# Tuning a Minibinder Against an HxlR-Family Regulator

Target, an HxlR-family transcriptional regulator from Streptomycetaceae (possibly one domain of it): MTTGSHETTSTRPPALRLERGSVHDEACPSFQGAVELVGRRWTGAILFAASRGARRFGEYRAVIAGISDRLLAQRLKELEAEGLIARSVIPSTPVQVRYELAPDGQALIAALQPLAQWSARRLRRVG

Starting design, a 63-residue minibinder: PYLPIDLPGVTQRVEDGTIIITFPKDIAEDVRDYIKNQIYVNKYDMEERVEGDNIIFYARPAQ

Predicted complex (target, then binder):
Amino acid sequence: MTTGSHETTSTRPPALRLERGSVHDEACPSFQGAVELVGRRWTGAILFAASRGARRFGEYRAVIAGISDRLLAQRLKELEAEGLIARSVIPSTPVQVRYELAPDGQALIAALQPLAQWSARRLRRVG
Amino acid sequence: PYLPIDLPGVTQRVEDGTIIITFPKDIAEDVRDYIKNQIYVNKYDMEERVEGDNIIFYARPAQ
């Protein structure tokens, strides 16, 4: 097998270690998917609120500054579809709808703690 | 077709492509939020009016 690692020529760009087209939206699902999921607007705020005991729609609305009812409803639906939030409908009088942190959401929040700590350290240095 | 909302004190009718949802203005906030959620997740925009002791939501397809 000829490895070209030491056969570089000065007139060509360095050898690309990937096939053309191999890096796409889903090329590294574990990394890219996580970044896109947590970077979606309001996702972090909603998951954080859920981790702090928010369950009812109005509770999320109250603690998340600036979110509209439309966007909150859409994001909760998306997070439910991703398995991060569990939605329950309790047919009481009046009806109760709860949005609670699912096990995967709990795991995601825990996985974000080092990132939050890294971010906090950066903000202190900007002083 | 109308939204999947079947709740005491809440009426729903369809008029010229608009879904009109009427309920008492003293209805529980959680019920009001539930109705709004059904409107928004089903891709409608809504306009709210107060008429007497009732609140009326006019839901039209969002663009």

## The site

HxlR-family proteins are bacterial transcription regulators that bind DNA. No laboratory measurements stand behind what follows: the structures and the effects on binding are all computed predictions.

The target's site mixes charge and grease. R56, R61 and R70 are positive, D69 is negative, and F57, A73, P94, V95 and V97 offer nonpolar surface, with K77 and Y99 nearby.

The starting binder meets it mainly with helix 1. Binder E29 and D33 form salt bridges with target R61, D30 with R56, and K36 with D69. V31 rests against P94, Y34 against V97, and Y40 against D69, R70 and A73. N37 hydrogen-bonds to Y99, while V41 lies by A73 and K77. Outside the helix, D45 pairs with R70.

Each design below changes the best design so far, which at first is the starting one.

## 1. V31→N with V41→Q

Both changes replace a nonpolar helix residue with a polar amide. V31 touches target P94; V41 touches A73 and K77, and its backbone hydrogen-bonds to K77.

The pair is predicted to diminish binding sharply, so the starting design stays the best. The model no longer places either new residue with confidence. Lost nonpolar contact may contribute, but this design alone cannot say which change matters.

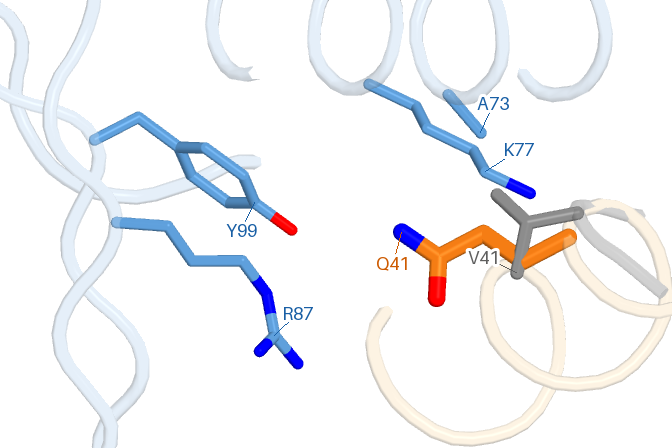
Close-up of V41→Q laid onto the earlier design's pose, with the old side chain gray, the new one orange and target residues A73, K77, R87 and Y99 blue. Dashes in these pictures mark polar contacts in a single prediction; the text counts only contacts that most of the models share.

## 2. Y40→R

Y40, on helix 1, lies against target D69, R70 and A73. The change swaps its aromatic ring for a long, positive side chain.

In silico, the design underperforms by a wide margin and is dropped. Its pose is too uncertain to read new contacts from. Arginine could attract D69, but it would also repel R70 and gives up the ring, a likely reason for the loss.

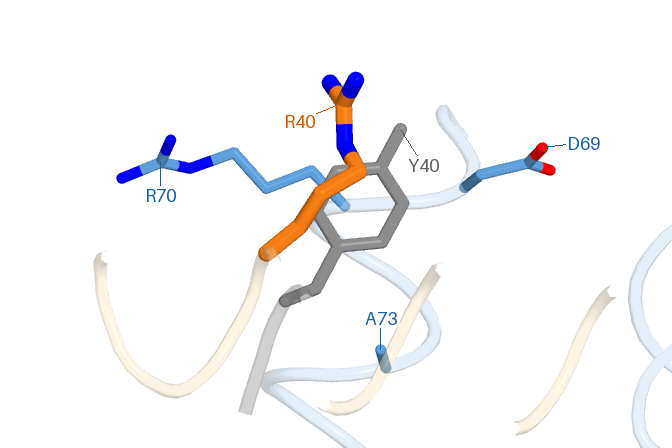
Close-up of Y40→R beside target residues D69, R70 and A73.

## 3. E29→K

E29 sits near the start of helix 1, where it forms a salt bridge with target R61. Lysine reverses its charge.

By the model, this design is far less likely to bind, and the best design so far is unchanged. No trustworthy placement of K29 emerges. The probable cause is simple: a positive side chain facing R61 replaces attraction with repulsion.

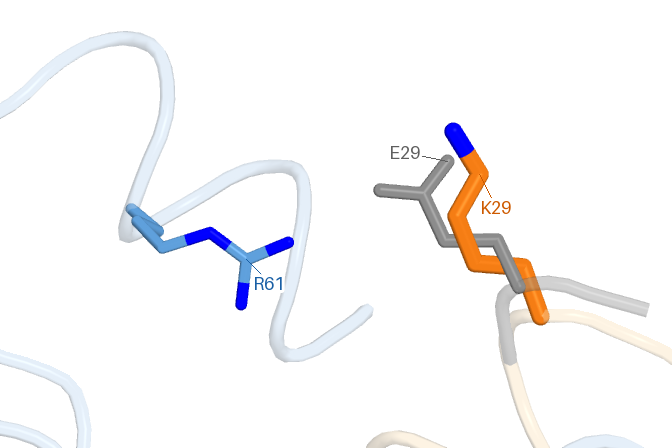
Close-up of E29→K beside target residue R61.

## 4. Y40→M

Y40 is changed again, this time to a flexible, nonpolar side chain. The tyrosine being replaced covers target D69, R70 and A73.

The result is a large predicted loss, and Y40 is kept. The model cannot settle M40 against the site. Methionine is nonpolar and fairly long, so its failure hints that the aromatic ring itself matters here.

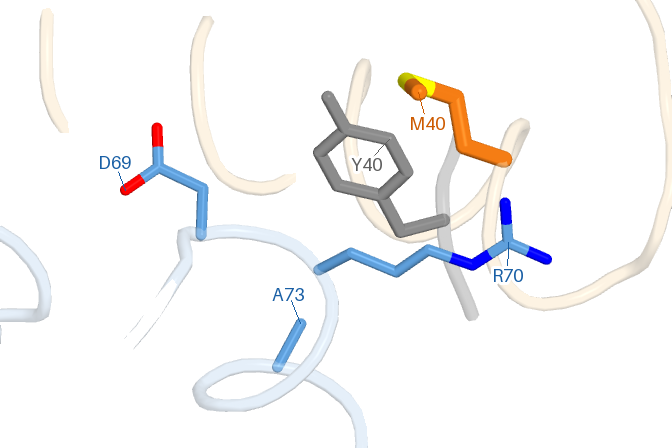
Close-up of Y40→M beside target residues D69, R70 and A73.

## 5. N37→L

N37, in the middle of helix 1, hydrogen-bonds to target Y99. Leucine cannot make that bond, but offers a nonpolar side chain to a neighborhood that includes F57, A73 and V97.

The change is predicted to diminish binding greatly, so N37 remains. The interface is not resolved reliably enough to show what L37 touches. Losing the hydrogen bond is one plausible reason.

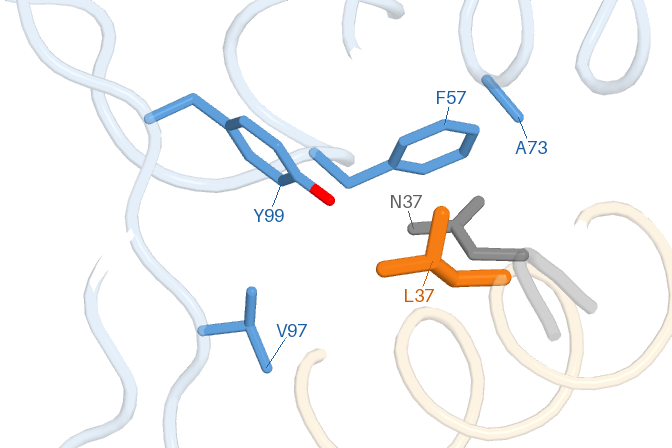
Close-up of N37→L beside target residues F57, A73, V97 and Y99.

## 6. V31→N

Here V31→N is made alone. V31 sits in the first part of helix 1, against target P94.

The model gives this design a large predicted gain, and N31 is carried forward. N31 still rests against P94, and its side chain now hydrogen-bonds to the backbone of V95, which valine's side chain cannot do. That added bond probably helps. Since the first design also had N31, the comparison points to V41→Q as the source of its trouble in that setting.

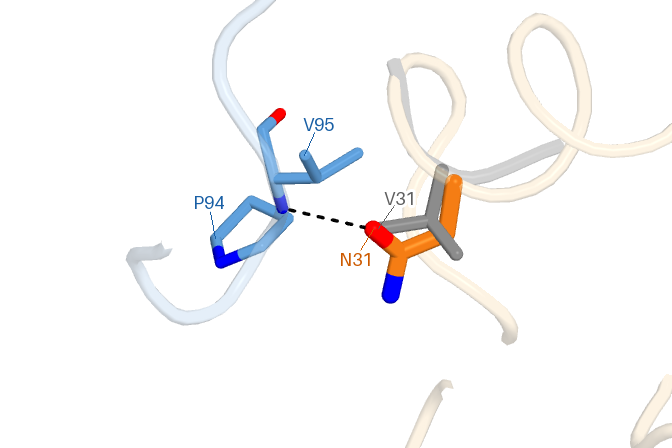
Close-up of V31→N beside target residues P94 and V95.

## 7. A59→V

A59 lies on strand 4 of the binder, with no steady contact to the target. Valine is a slightly larger nonpolar residue.

This design outperforms the best design so far in silico, a clear gain though not a large one, and V59 is carried forward. V59 has no steady target contact either, so the interface does not explain the improvement.

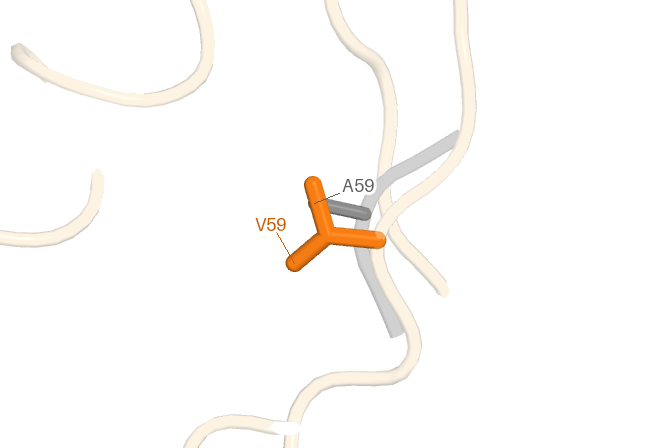
Close-up of A59→V, with no target residue close enough to be drawn.

## 8. E29→R with V41→A

E29 forms its salt bridge with target R61, and V41 sits against A73 and K77. One change reverses a charge; the other trims a nonpolar side chain.

Together they bring a large predicted loss, and neither is kept. The model has no dependable pose for the pair. Repulsion between R29 and R61 is a likely contributor, in line with E29→K, but the share owed to V41→A cannot be separated.

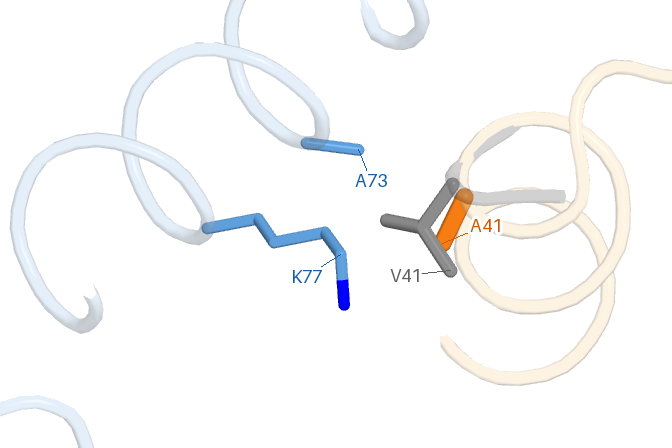
Close-up of V41→A laid onto the earlier design's pose, beside target residues A73 and K77.

## 9. Y40→E

Y40 still lies against target D69, R70 and A73. Glutamate puts a negative charge in place of its ring.

The design is far less likely to bind, by the model, and Y40 stays. Its contacts cannot be read with confidence. Glutamate could attract R70 but would repel D69, and like the arginine and methionine tried here, it has no aromatic ring.

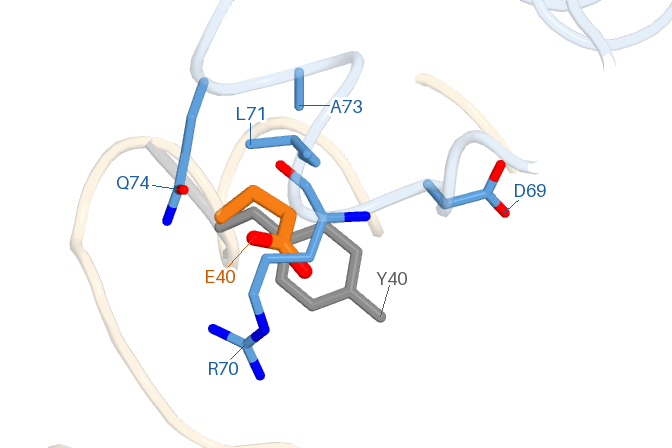
Close-up of Y40→E laid onto the earlier design's pose, beside target residues D69, R70, L71, A73 and Q74.

## 10. D33→R

D33, on helix 1, touches target F57 and forms a salt bridge with R61, though it also sits near the like-charged D69. Arginine reverses its charge.

In silico the design falls far behind, and D33 is retained. R33 finds no reliable place in the model. Any relief near D69 evidently does not make up for the change, perhaps because R33 would repel R61.

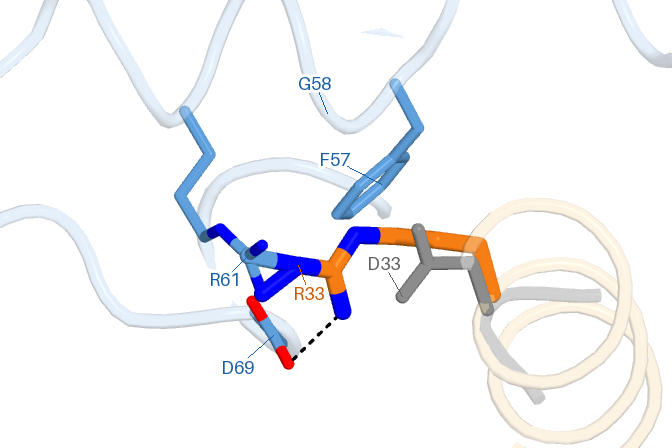
Close-up of D33→R beside target residues F57, G58, R61 and D69.

## 11. D53→E

D53 is in a binder loop, without steady contact to the target. Glutamate keeps the negative charge and is slightly longer.

Predicted binding is essentially unchanged, so the best design so far keeps D53. E53 makes no steady target contact either, which fits the flat result.

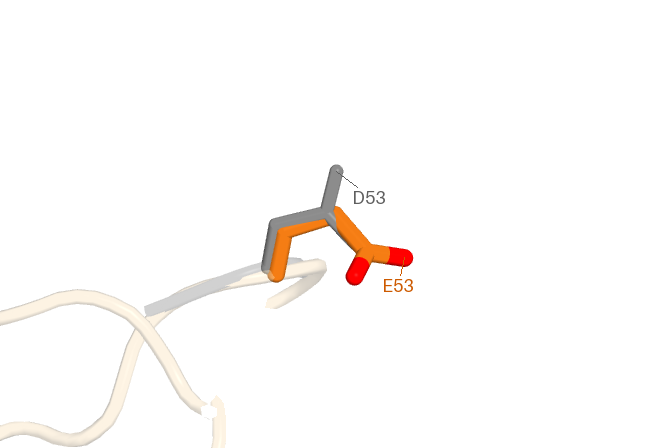
Close-up of D53→E, with no target residue close enough to be drawn.

## 12. N37→L with V41→Q

Both changes have appeared before, but not together. In the current best design, N37 rests against target F57, and V41 against A73 and K77.

The pair is predicted to boost binding, a clear gain, and both changes are carried forward. L37 now reaches F57, A73, V97 and Y99. Q41 keeps its contacts with A73 and K77, its side chain hydrogen-bonds to Y99 and to the backbone of A73, and its own backbone hydrogen-bonds to K77. A backbone hydrogen bond from Y44 to R70 is lost. Wider nonpolar contact plus new polar bonds may explain the gain, but the credit belongs to the pair.

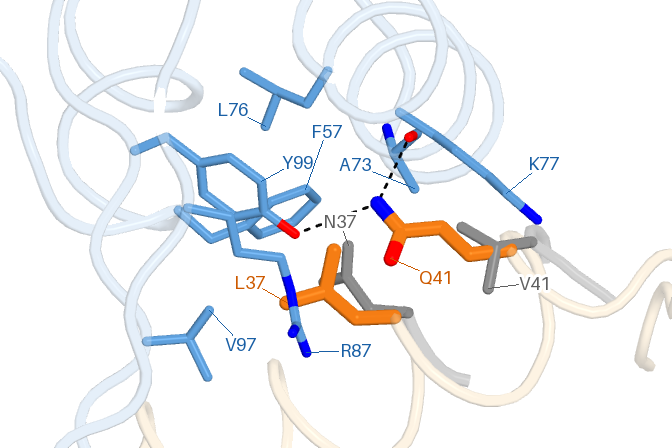
Close-up of N37→L and V41→Q beside target residues F57, A73, L76, K77, R87, V97 and Y99.

## 13. Q41→M

Q41 now hydrogen-bonds to target Y99 and to the backbone of A73, besides touching A73 and K77. Methionine is similar in length but nonpolar.

This design underperforms heavily in silico, and Q41 is kept. M41 touches A73, K77 and Y99 and retains the backbone bond to K77, but both side-chain hydrogen bonds disappear, as does L37's contact with Y99. Losing those polar bonds is the likeliest reason.

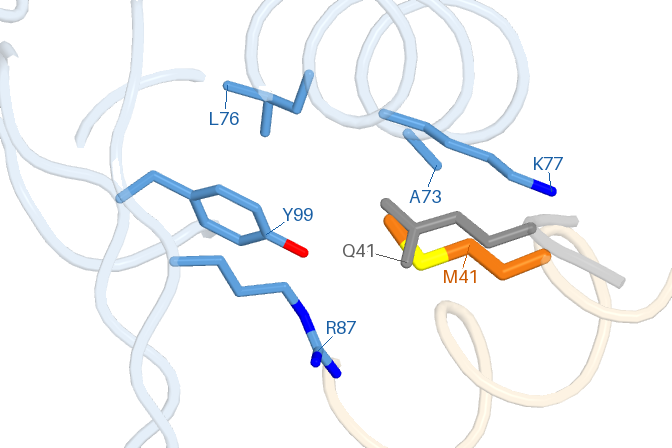
Close-up of Q41→M beside target residues A73, L76, K77, R87 and Y99.

## 14. E29→G

E29 holds its salt bridge with target R61. Glycine removes the side chain altogether, without introducing an opposing charge.

A large predicted loss follows, and E29 stays. G29 has no steady contact with the target; A28 also loses P94, and K36 no longer rests against D69. The missing salt bridge is a likely cause, suggesting that removing the negative charge can hurt even without repulsion.

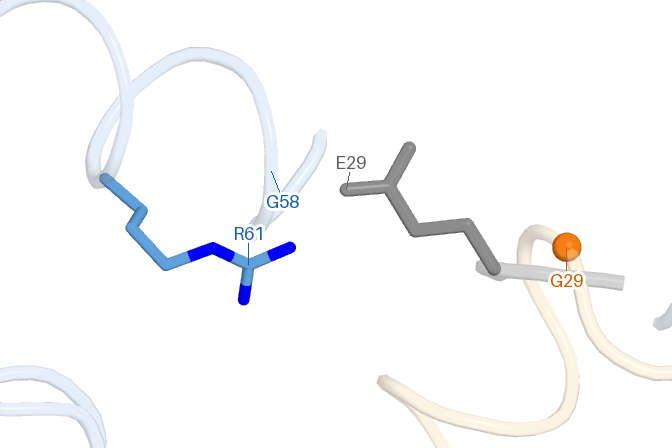
Close-up of E29→G beside target residues G58 and R61.

## 15. D33→N with Y40→D

D33 touches target F57 and pairs with R61; Y40 covers D69, R70 and A73. The first change removes a charge, and the second replaces a ring with a short acid.

The double change is predicted to diminish binding severely, so both original residues remain. The model offers no firm pose. Losing the D33 salt bridge and the Y40 ring could each contribute, but their effects are not separated.

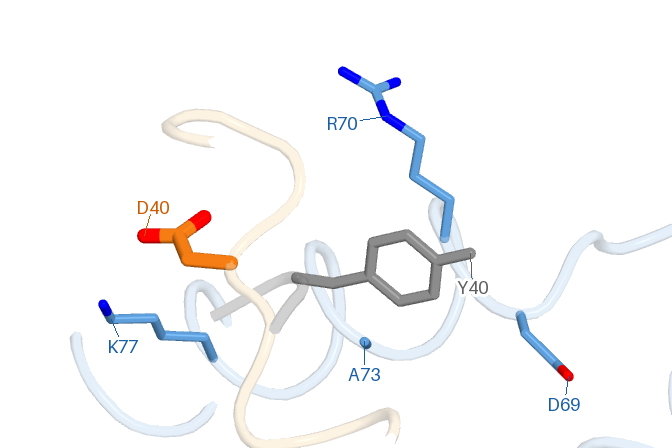
Close-up of Y40→D laid onto the earlier design's pose, beside target residues D69, R70, A73 and K77.

## 16. N31→D

N31 touches target P94, and its side chain hydrogen-bonds to the backbone of V95. Aspartate is nearly the same size but negatively charged.

The model sees no meaningful difference, and N31 is retained. D31 keeps both contacts, which probably explains why the two score alike.

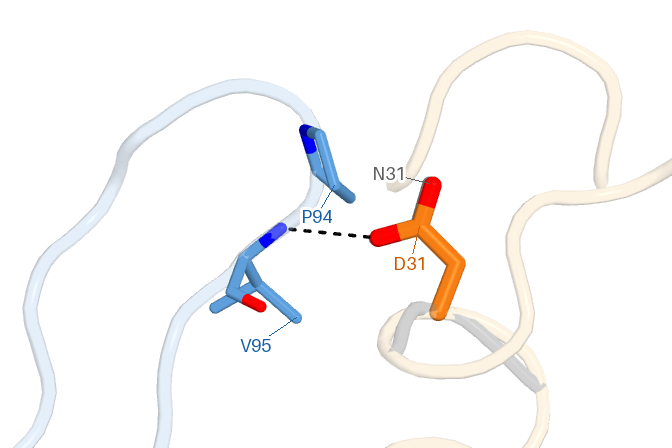
Close-up of N31→D beside target residues P94 and V95.

## 17. L37→K

L37 rests against target F57, A73, V97 and Y99. Lysine is long too, but carries a positive charge.

By the model, this design is far less likely to bind, and L37 is kept. K37 has no trustworthy placement. A charged group is probably a poor match for this largely nonpolar patch.

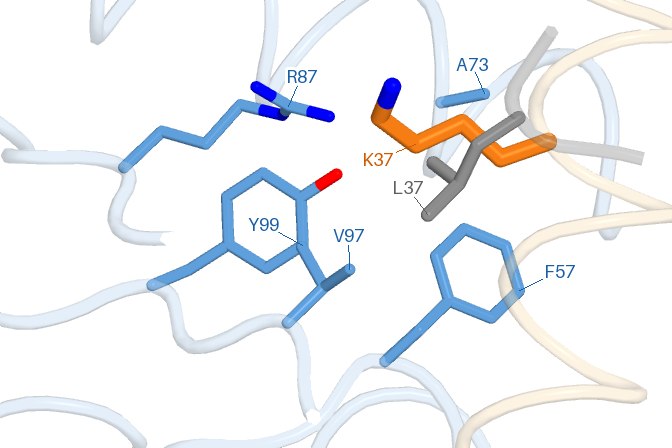
Close-up of L37→K beside target residues F57, A73, R87, V97 and Y99.

## The final design

The overall best is the design from number 12, carrying V31→N, N37→L, V41→Q and A59→V. It shows a large predicted gain over the start, with a confidently modelled interface.

Final design: PYLPIDLPGVTQRVEDGTIIITFPKDIAEDNRDYIKLQIYQNKYDMEERVEGDNIIFYVRPAQ

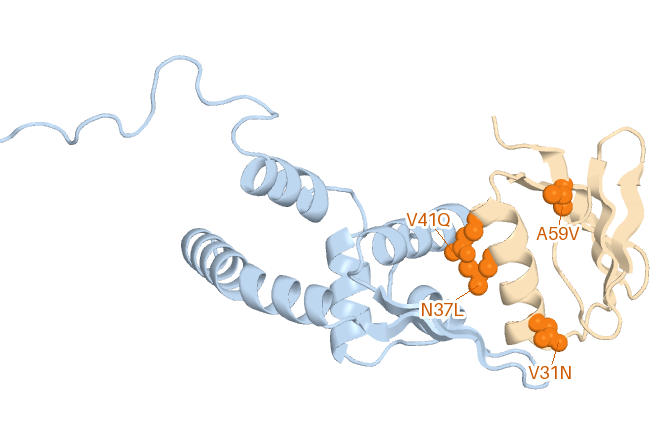
The whole final complex, with the target pale blue, the binder pale orange and the side chains that differ from the start shown as orange spheres.

## What this target wants from a binder

The predictions favor a helix whose residues each match their local surface. At 29, facing target R61, they favor an acid: lysine and glycine both fail alone, and arginine fails in a pair. Position 33, also facing R61, likewise seems to need its acid, though only arginine was tested there alone.

Position 40 favors tyrosine over D69, R70 and A73. Arginine, methionine and glutamate all fail, so neither charge nor plain greasiness replaces the ring. Other aromatic residues remain untested.

Position 31 favors a small polar side chain that can touch P94 and bond to the backbone of V95; asparagine and aspartate serve equally well.

Positions 37 and 41 depend on context. Leucine at 37 loses in the starting design but wins alongside Q41 in a later one, where lysine then fails. Glutamine at 41 bonds to Y99 and the backbone of A73, and methionine cannot replace it there. These two are best considered together.

Binder D30, Y34, K36 and D45 also contact the target but were never varied, so their importance is unproven. What to avoid is clearer: positive charge facing R61, loss of the ring at 40, and charge in the nonpolar patch under L37. The gain from A59→V is a reminder that a change away from the interface can matter for reasons the contacts do not show.